Minibinder recognition of the kinase RsbW

The target was the bacterial serine/threonine-protein kinase RsbW.

Target sequence: MSEAHVSDRIEVDAKTQNLAKVREFLHGTIKRSALPAVDINKVVLAVDEAVANIIQHGYAGRDDGKIEVQIDADDKRFTIRVIDSGISYDTARGADANKDLDMKAHVTAGSKRGLGLFIMRKVMDEVRYDSKEGQQNVLTLVKNIKA

Starting binder sequence: MKIFTDEQIEQAIEQAKEIFPEDLSNLSLDQFSYIASKIAIVQNGINLSYSEEAFEEVREKLIELMQ

Structure prediction before any mutation:
């Protein structure tokens, strides 16, 4: 029986000073979930990368950008959706984020540029990026909870 | 002036090795230093998304440890 169902969300301005609020929200929801302690830092690291990238690149100096973080967790999965209306990864990079997630080529470039997706892929069980012109960008991160 | 203690950097380096063991030979110094600096920021509750200073502190310590 699962007592660990979580469905919650936060919205913050896309500004560096709001990272603490996102981390606090994430830790609070993790405490109510079945996520094992060994996975906490991995999830926090992945979400921090996702939110930091939106802050740095998604709104291109605009001061009205928003980031929404939704969490849905049950006894088997911890799912995070990071939602923004800024410039998509695909547009900013001239590339397909989902294709980059499936390939290891960016790691061999020898620079720290582009490591966010690599980190997310290594610490999360699923990473998927959905963007459509004129709509929100949605990054979905899943950590499986082992029985 | 310093963002991290030496111990915080060393712990972050060890965690980076544990998370990315099969990638160690393929990551550049800069790539590994970036990863370790992010781990150090997150683990120690530092209110930064990323800073060049945090990256450089970790990079400098890593170079010392390689000597």

All structures and outcomes below were computed predictions, and none was measured in a laboratory.

1. The binder mutation L48S, set against the starting design, was predicted to bind about equally well. This loop residue hydrogen-bonded to target R23 through its backbone, and serine kept that bond, which probably explains why the side chain mattered little. The starting design remained the running best.

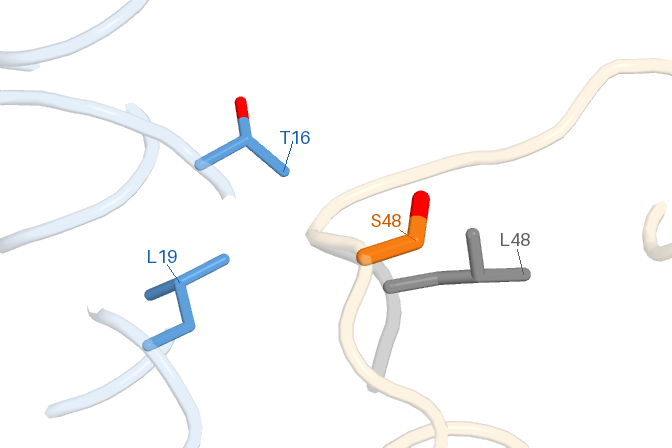
L48S beside target T16 and L19, with the old side chain gray, the new one orange and target residues blue. Throughout, dashed lines are the polar contacts of just the one model drawn; the text counts only contacts that most of the models share.

2. With D30P/Y34R, predicted binding was essentially unaffected. In helix 3, proline gave up a marginal contact with target K112. Arginine kept the tyrosine's contact with target L115 but lost those with K112 and I119, along with the hydrogen bond to target E49. Binder K38 also lost its salt bridge to target D48. Binder I35 newly met target L115, but the contacts did not clearly explain the tolerance. Neither mutation was kept.

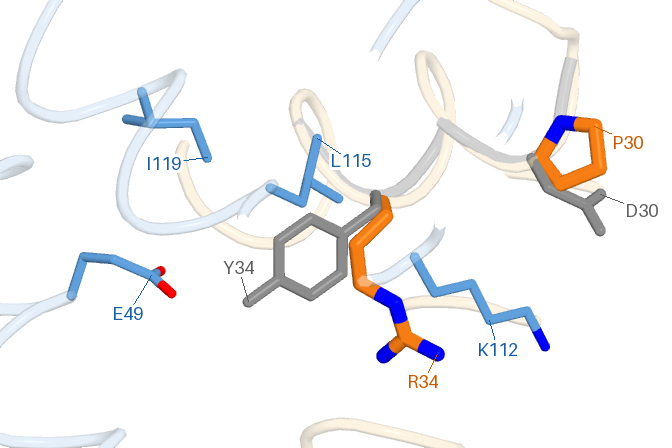
D30P/Y34R with target E49, K112, L115 and I119.

3. Once S25P was introduced, binding was expected to increase relative to the running best. Neither residue at this helix 2 position touched the target steadily, and binder L27 and S49 lost contact with target F118 and A52, respectively, so the contacts did not explain the gain. Proline may have stiffened the backbone in a useful shape. The mutant became the running best.

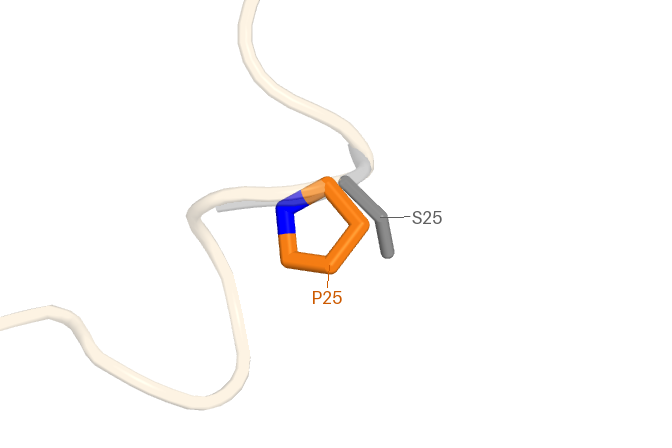
S25P, with no target residue near enough to draw.

4. V42I yielded a binder modelled to grip the target more firmly. In helix 3, valine had lain against target V44, L45 and D48; isoleucine kept the latter two and exchanged V44 for R23. Elsewhere, binder Q15 gained a hydrogen bond to target N41, while binder I19 and F20 reached target K42 and L45, respectively. The extra carbon may have seated the binder better along this target helix. V42I was carried forward.

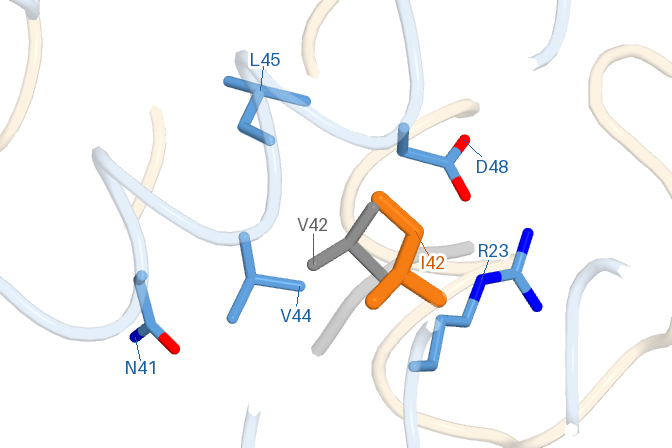
V42I among target R23, N41, V44, L45 and D48.

5. Predicted binding strength for I39L/Q43M was higher than for the running best. Both helix 3 positions kept their partners: residue 39 rested on target L45, and residue 43 only grazed target N41. Binder I42 shifted from target R23 and D48 to V44, and binder Y34 settled against target E49. A subtle repacking was plausible, although neither mutation could be credited alone. Both were retained.

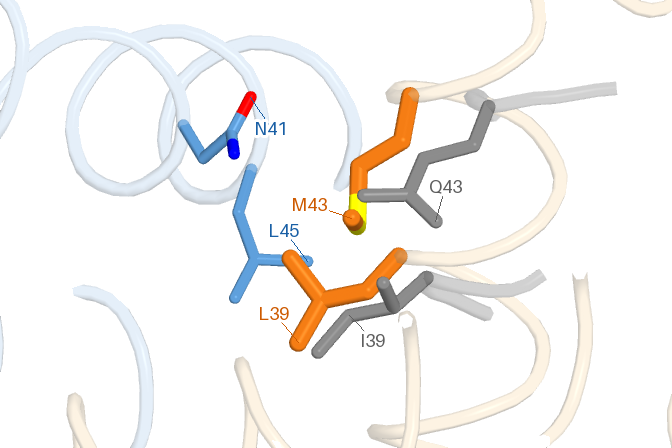
I39L/Q43M with target N41 and L45.

6. E60K, compared with the running best, came out equivalent in predicted binding. This helix 4 position made no lasting target contact with either charge, which probably made the reversal harmless. It was not adopted.

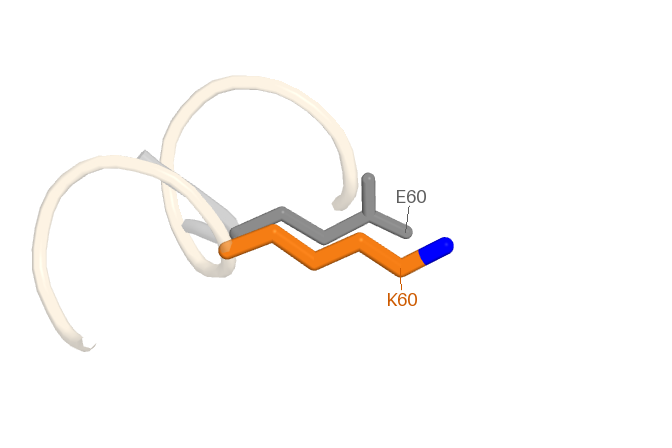
E60K, with no target residue within drawing distance.

7. In the case of F20H/E52Y, predicted binding suffered greatly. The binder's loop residue F20 had nestled among target L45, F118, I119, K122 and V123, and E52 in helix 4 had formed a salt bridge with target K112. The mutant could not be placed reliably on the target, so its contacts were unknown. Polar histidine probably suited the largely nonpolar patch poorly, and tyrosine lacked the charge for a salt bridge. The running best stood.

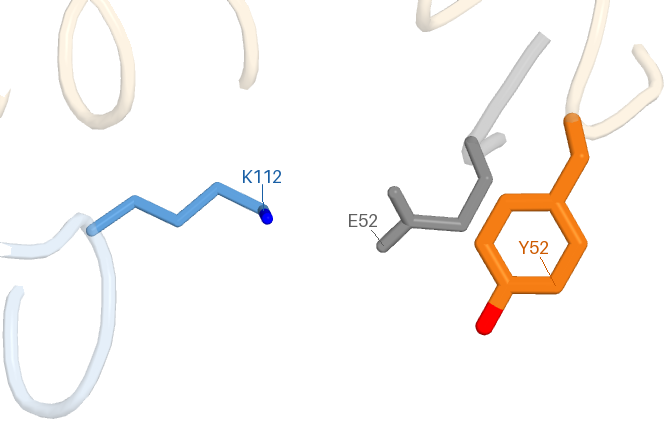
E52Y near target K112, with the mutant laid onto the earlier design's pose.

8. Once M43K/E52D was made, binding was expected to fall far below that of the running best. Lysine lost the faint contact with target N41, and aspartate no longer bridged to target K112. Binder Q31 also lost its hold on target S111. Aspartate kept the charge but was shorter, suggesting that reach mattered, though the lysine may have shared the blame. The pair was discarded.

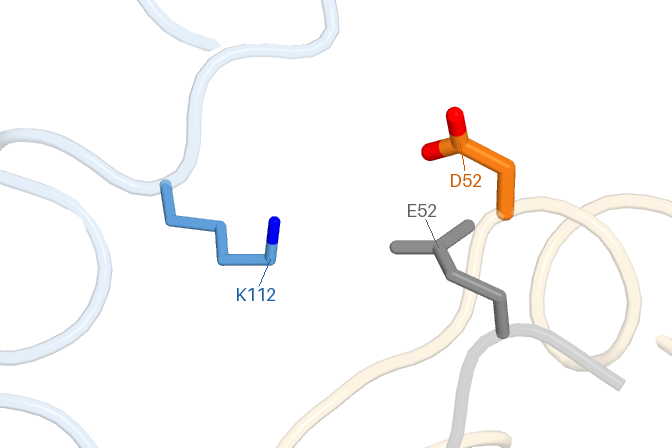
E52D with target K112.

9. Q15L gave a binder predicted to hold the target less firmly. Leucine in helix 1 still touched target N41 but could not reproduce the glutamine's hydrogen bond, and binder F20 lost contact with target L45 and V123. The asparagine's amide apparently favored a polar partner, and Q15 stayed.

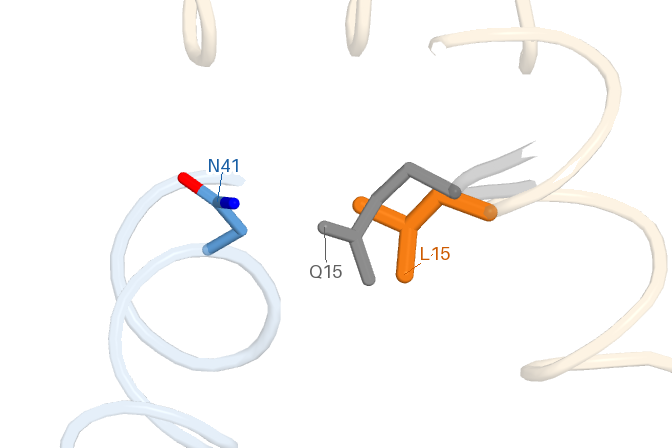
Q15L with target N41.

10. Computed binding strength for I19L/D30V was lower than for the running best. Leucine in helix 1 preserved the contact with target K42, and valine lay more closely against target K112 than aspartate had. Binder Q31 lost a hydrogen bond to the backbone of target T108. Removing a negative charge near the target lysine may have hurt, but the contacts gave no clear cause. Neither mutation was kept.

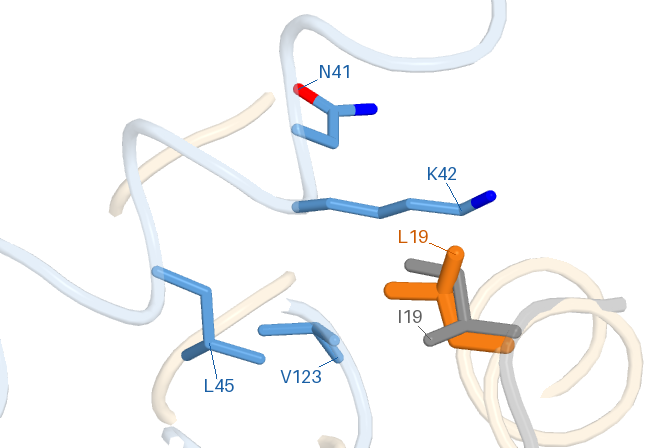
I19L with target N41, K42, L45 and V123.

11. L27F, weighed against the running best, was about equal in predicted binding. The larger loop side chain kept target F118 and added V107, while binder Q31 moved a hydrogen bond from the backbone of target T108 to that of V107. The added nonpolar contact seemed to bring no net benefit, and leucine remained.

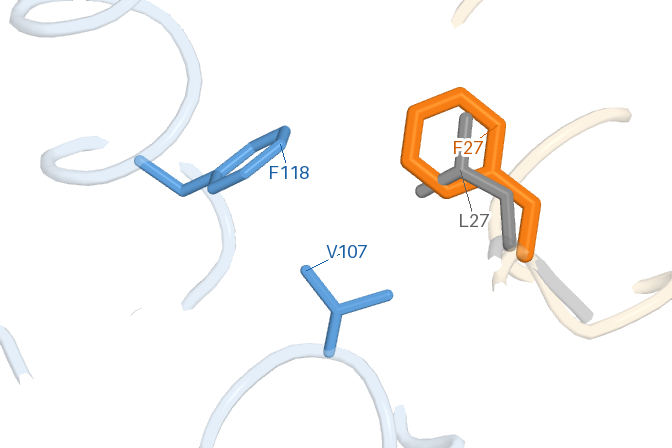
L27F with target V107 and F118.

12. With L29I/S37T/S49E, predicted binding improved. Positions 29 and 37 in helix 3 had no stable target contact before or after. In the loop, S49 had likewise been unengaged, but glutamate lay against target T16 and L19, hydrogen-bonded to the backbone of target A20 and formed a salt bridge with target R23. These contacts were the likeliest source of the gain, despite the like charge of nearby target D48, although S49E was not tested alone. All three mutations joined the running best.

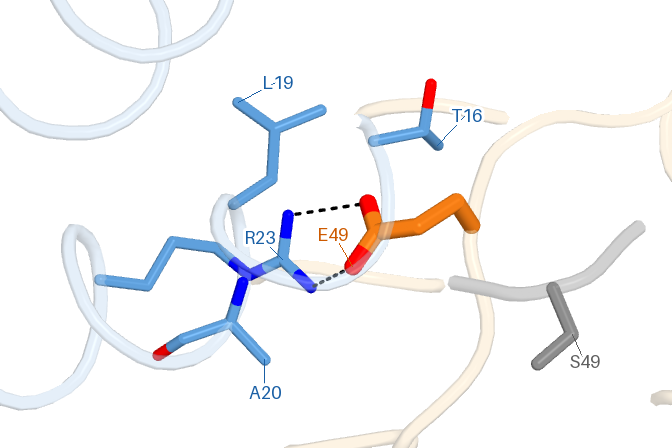
S49E with target T16, L19, A20 and R23.

13. Once I42W/E52Y was in place, binding was expected to decrease sharply. Tryptophan kept target V44, reached R23 and H27 and hydrogen-bonded to N41, but abandoned L45. Tyrosine lost the salt bridge to target K112, and binder S28 and Q31 lost their hydrogen bonds to the target backbone at G110 and S111. Bulk at position 42, the missing charge at 52, or both may have loosened the hold on this target loop. The mutant was set aside.

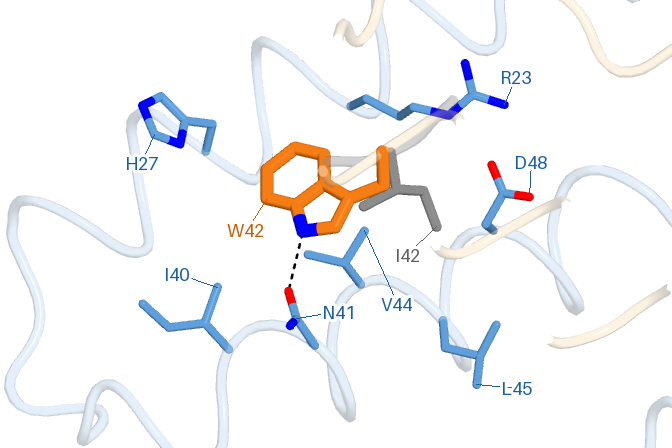
I42W among target R23, H27, N41, V44 and L45.

14. I19K/F20V produced a binder modelled to grip far less firmly. Lysine kept target K42 and added V123, whereas valine retained target F118 and K122 but lost L45 and V123. The hydrogen bonds from binder Q15 and E49 to target N41 and A20 also disappeared. Valine was probably too small for the patch, and a positive charge beside target K42 may have added to the cost. Both mutations were dropped.

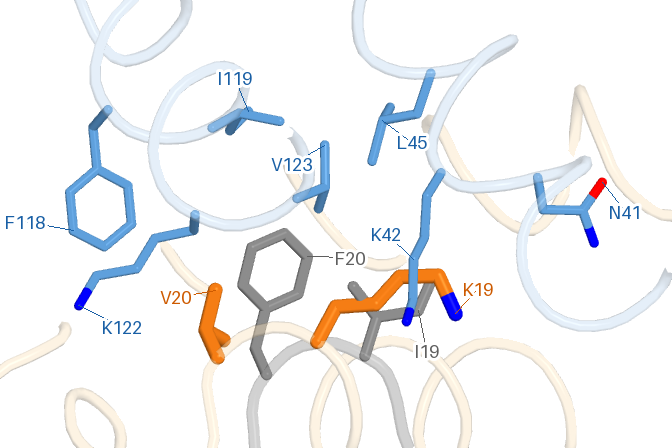
I19K/F20V with target K42, L45, F118, K122 and V123.

15. Predicted binding strength for K38R/E49V was far lower than for the running best. Arginine in helix 3 preserved the salt bridges to target D48 and E49 and added a hydrogen bond to the D48 backbone, but brought its charge close to target R23. Valine touched target T16, L19 and A52 while forfeiting the polar bonds to A20 and R23. Both changes plausibly worsened the charge balance around target R23, and neither was kept.

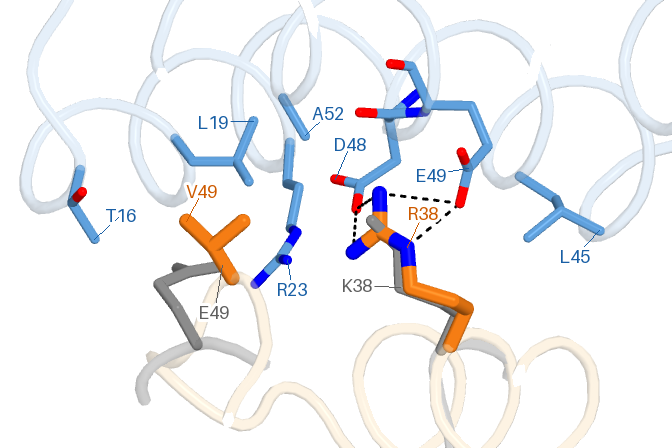
K38R/E49V with target T16, L19, R23, D48, E49 and A52.

16. As for I42E/Y50E, predicted binding suffered heavily. Glutamate at 42 touched target N41 and V44 but lost L45, while loop position 50 traded a glancing contact with target K112 for one with T16. Binder E49 also lost its links to target L19 and A20. Placing a charge on a nonpolar surface near acidic target D48 was a likely cause, though not an isolated one. The running best was unchanged.

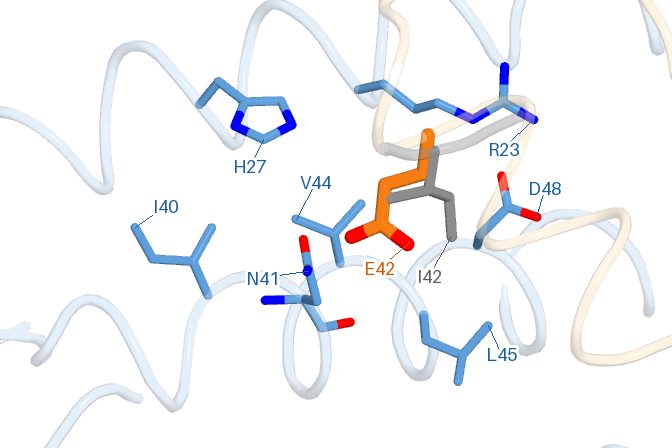
I42E among target R23, N41, V44, L45 and D48.

17. Once F20L/L39F/E49R was introduced, binding was expected to decrease. Leucine held target F118 and K122 but not L45 or V123, and phenylalanine at 39 added target N41 to its L45 contact. Arginine kept only target T16, losing the R23 salt bridge. New contacts, from binder I19 to target V123 and from binder Q31 to the target backbone at H106 and V107, may have softened these losses. The mutant was not adopted.

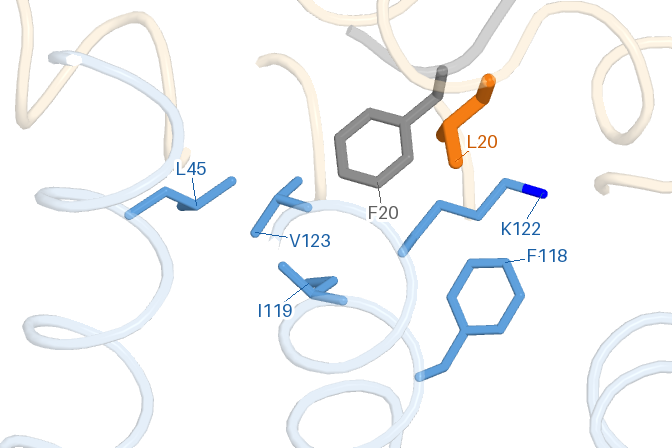
F20L with target L45, F118, I119, K122 and V123.

The best design overall was mutant 12, which carried S25P/L29I/S37T/I39L/V42I/Q43M/S49E. It had a confidently modelled interface and was predicted to bind far better than the start.

Final binder sequence: MKIFTDEQIEQAIEQAKEIFPEDLPNLSIDQFSYIATKLAIIMNGINLEYSEEAFEEVREKLIELMQ

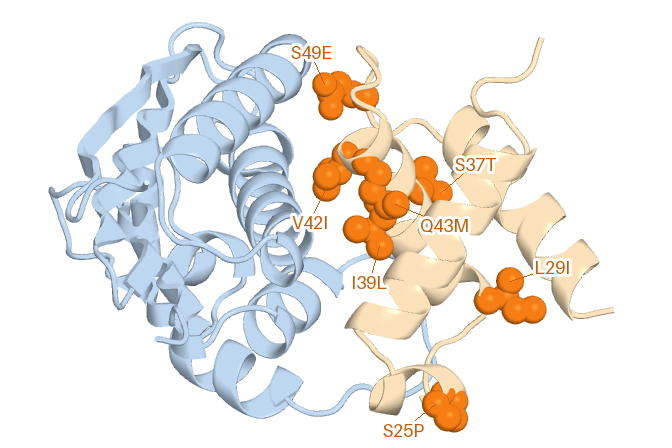
The final complex, with the target pale blue, the binder pale orange and the side chains changed from the start as orange spheres.

The predictions favored a nonpolar center: a large aromatic residue at binder position 20 against target L45, F118, K122 and V123, and medium aliphatic residues at 35, 39 and 42 against target V44, L45, L115 and I119. Around it, they favored polar partners of suitable reach, with binder Q15 facing target N41, binder E49 facing target R23 and binder E52 facing target K112. Binder K38 paired with target D48 and E49, binder S28 and Q31 held the target loop's backbone, and proline at 25 helped without steady contact.

They disfavored leucine at binder position 15, the I19L/D30V pair, and mutants that shrank F20, put tryptophan or a charge at 42, or replaced the glutamate at 49 or 52. Except for Q15L, these warnings came from combined mutations, so each position's share remained an inference.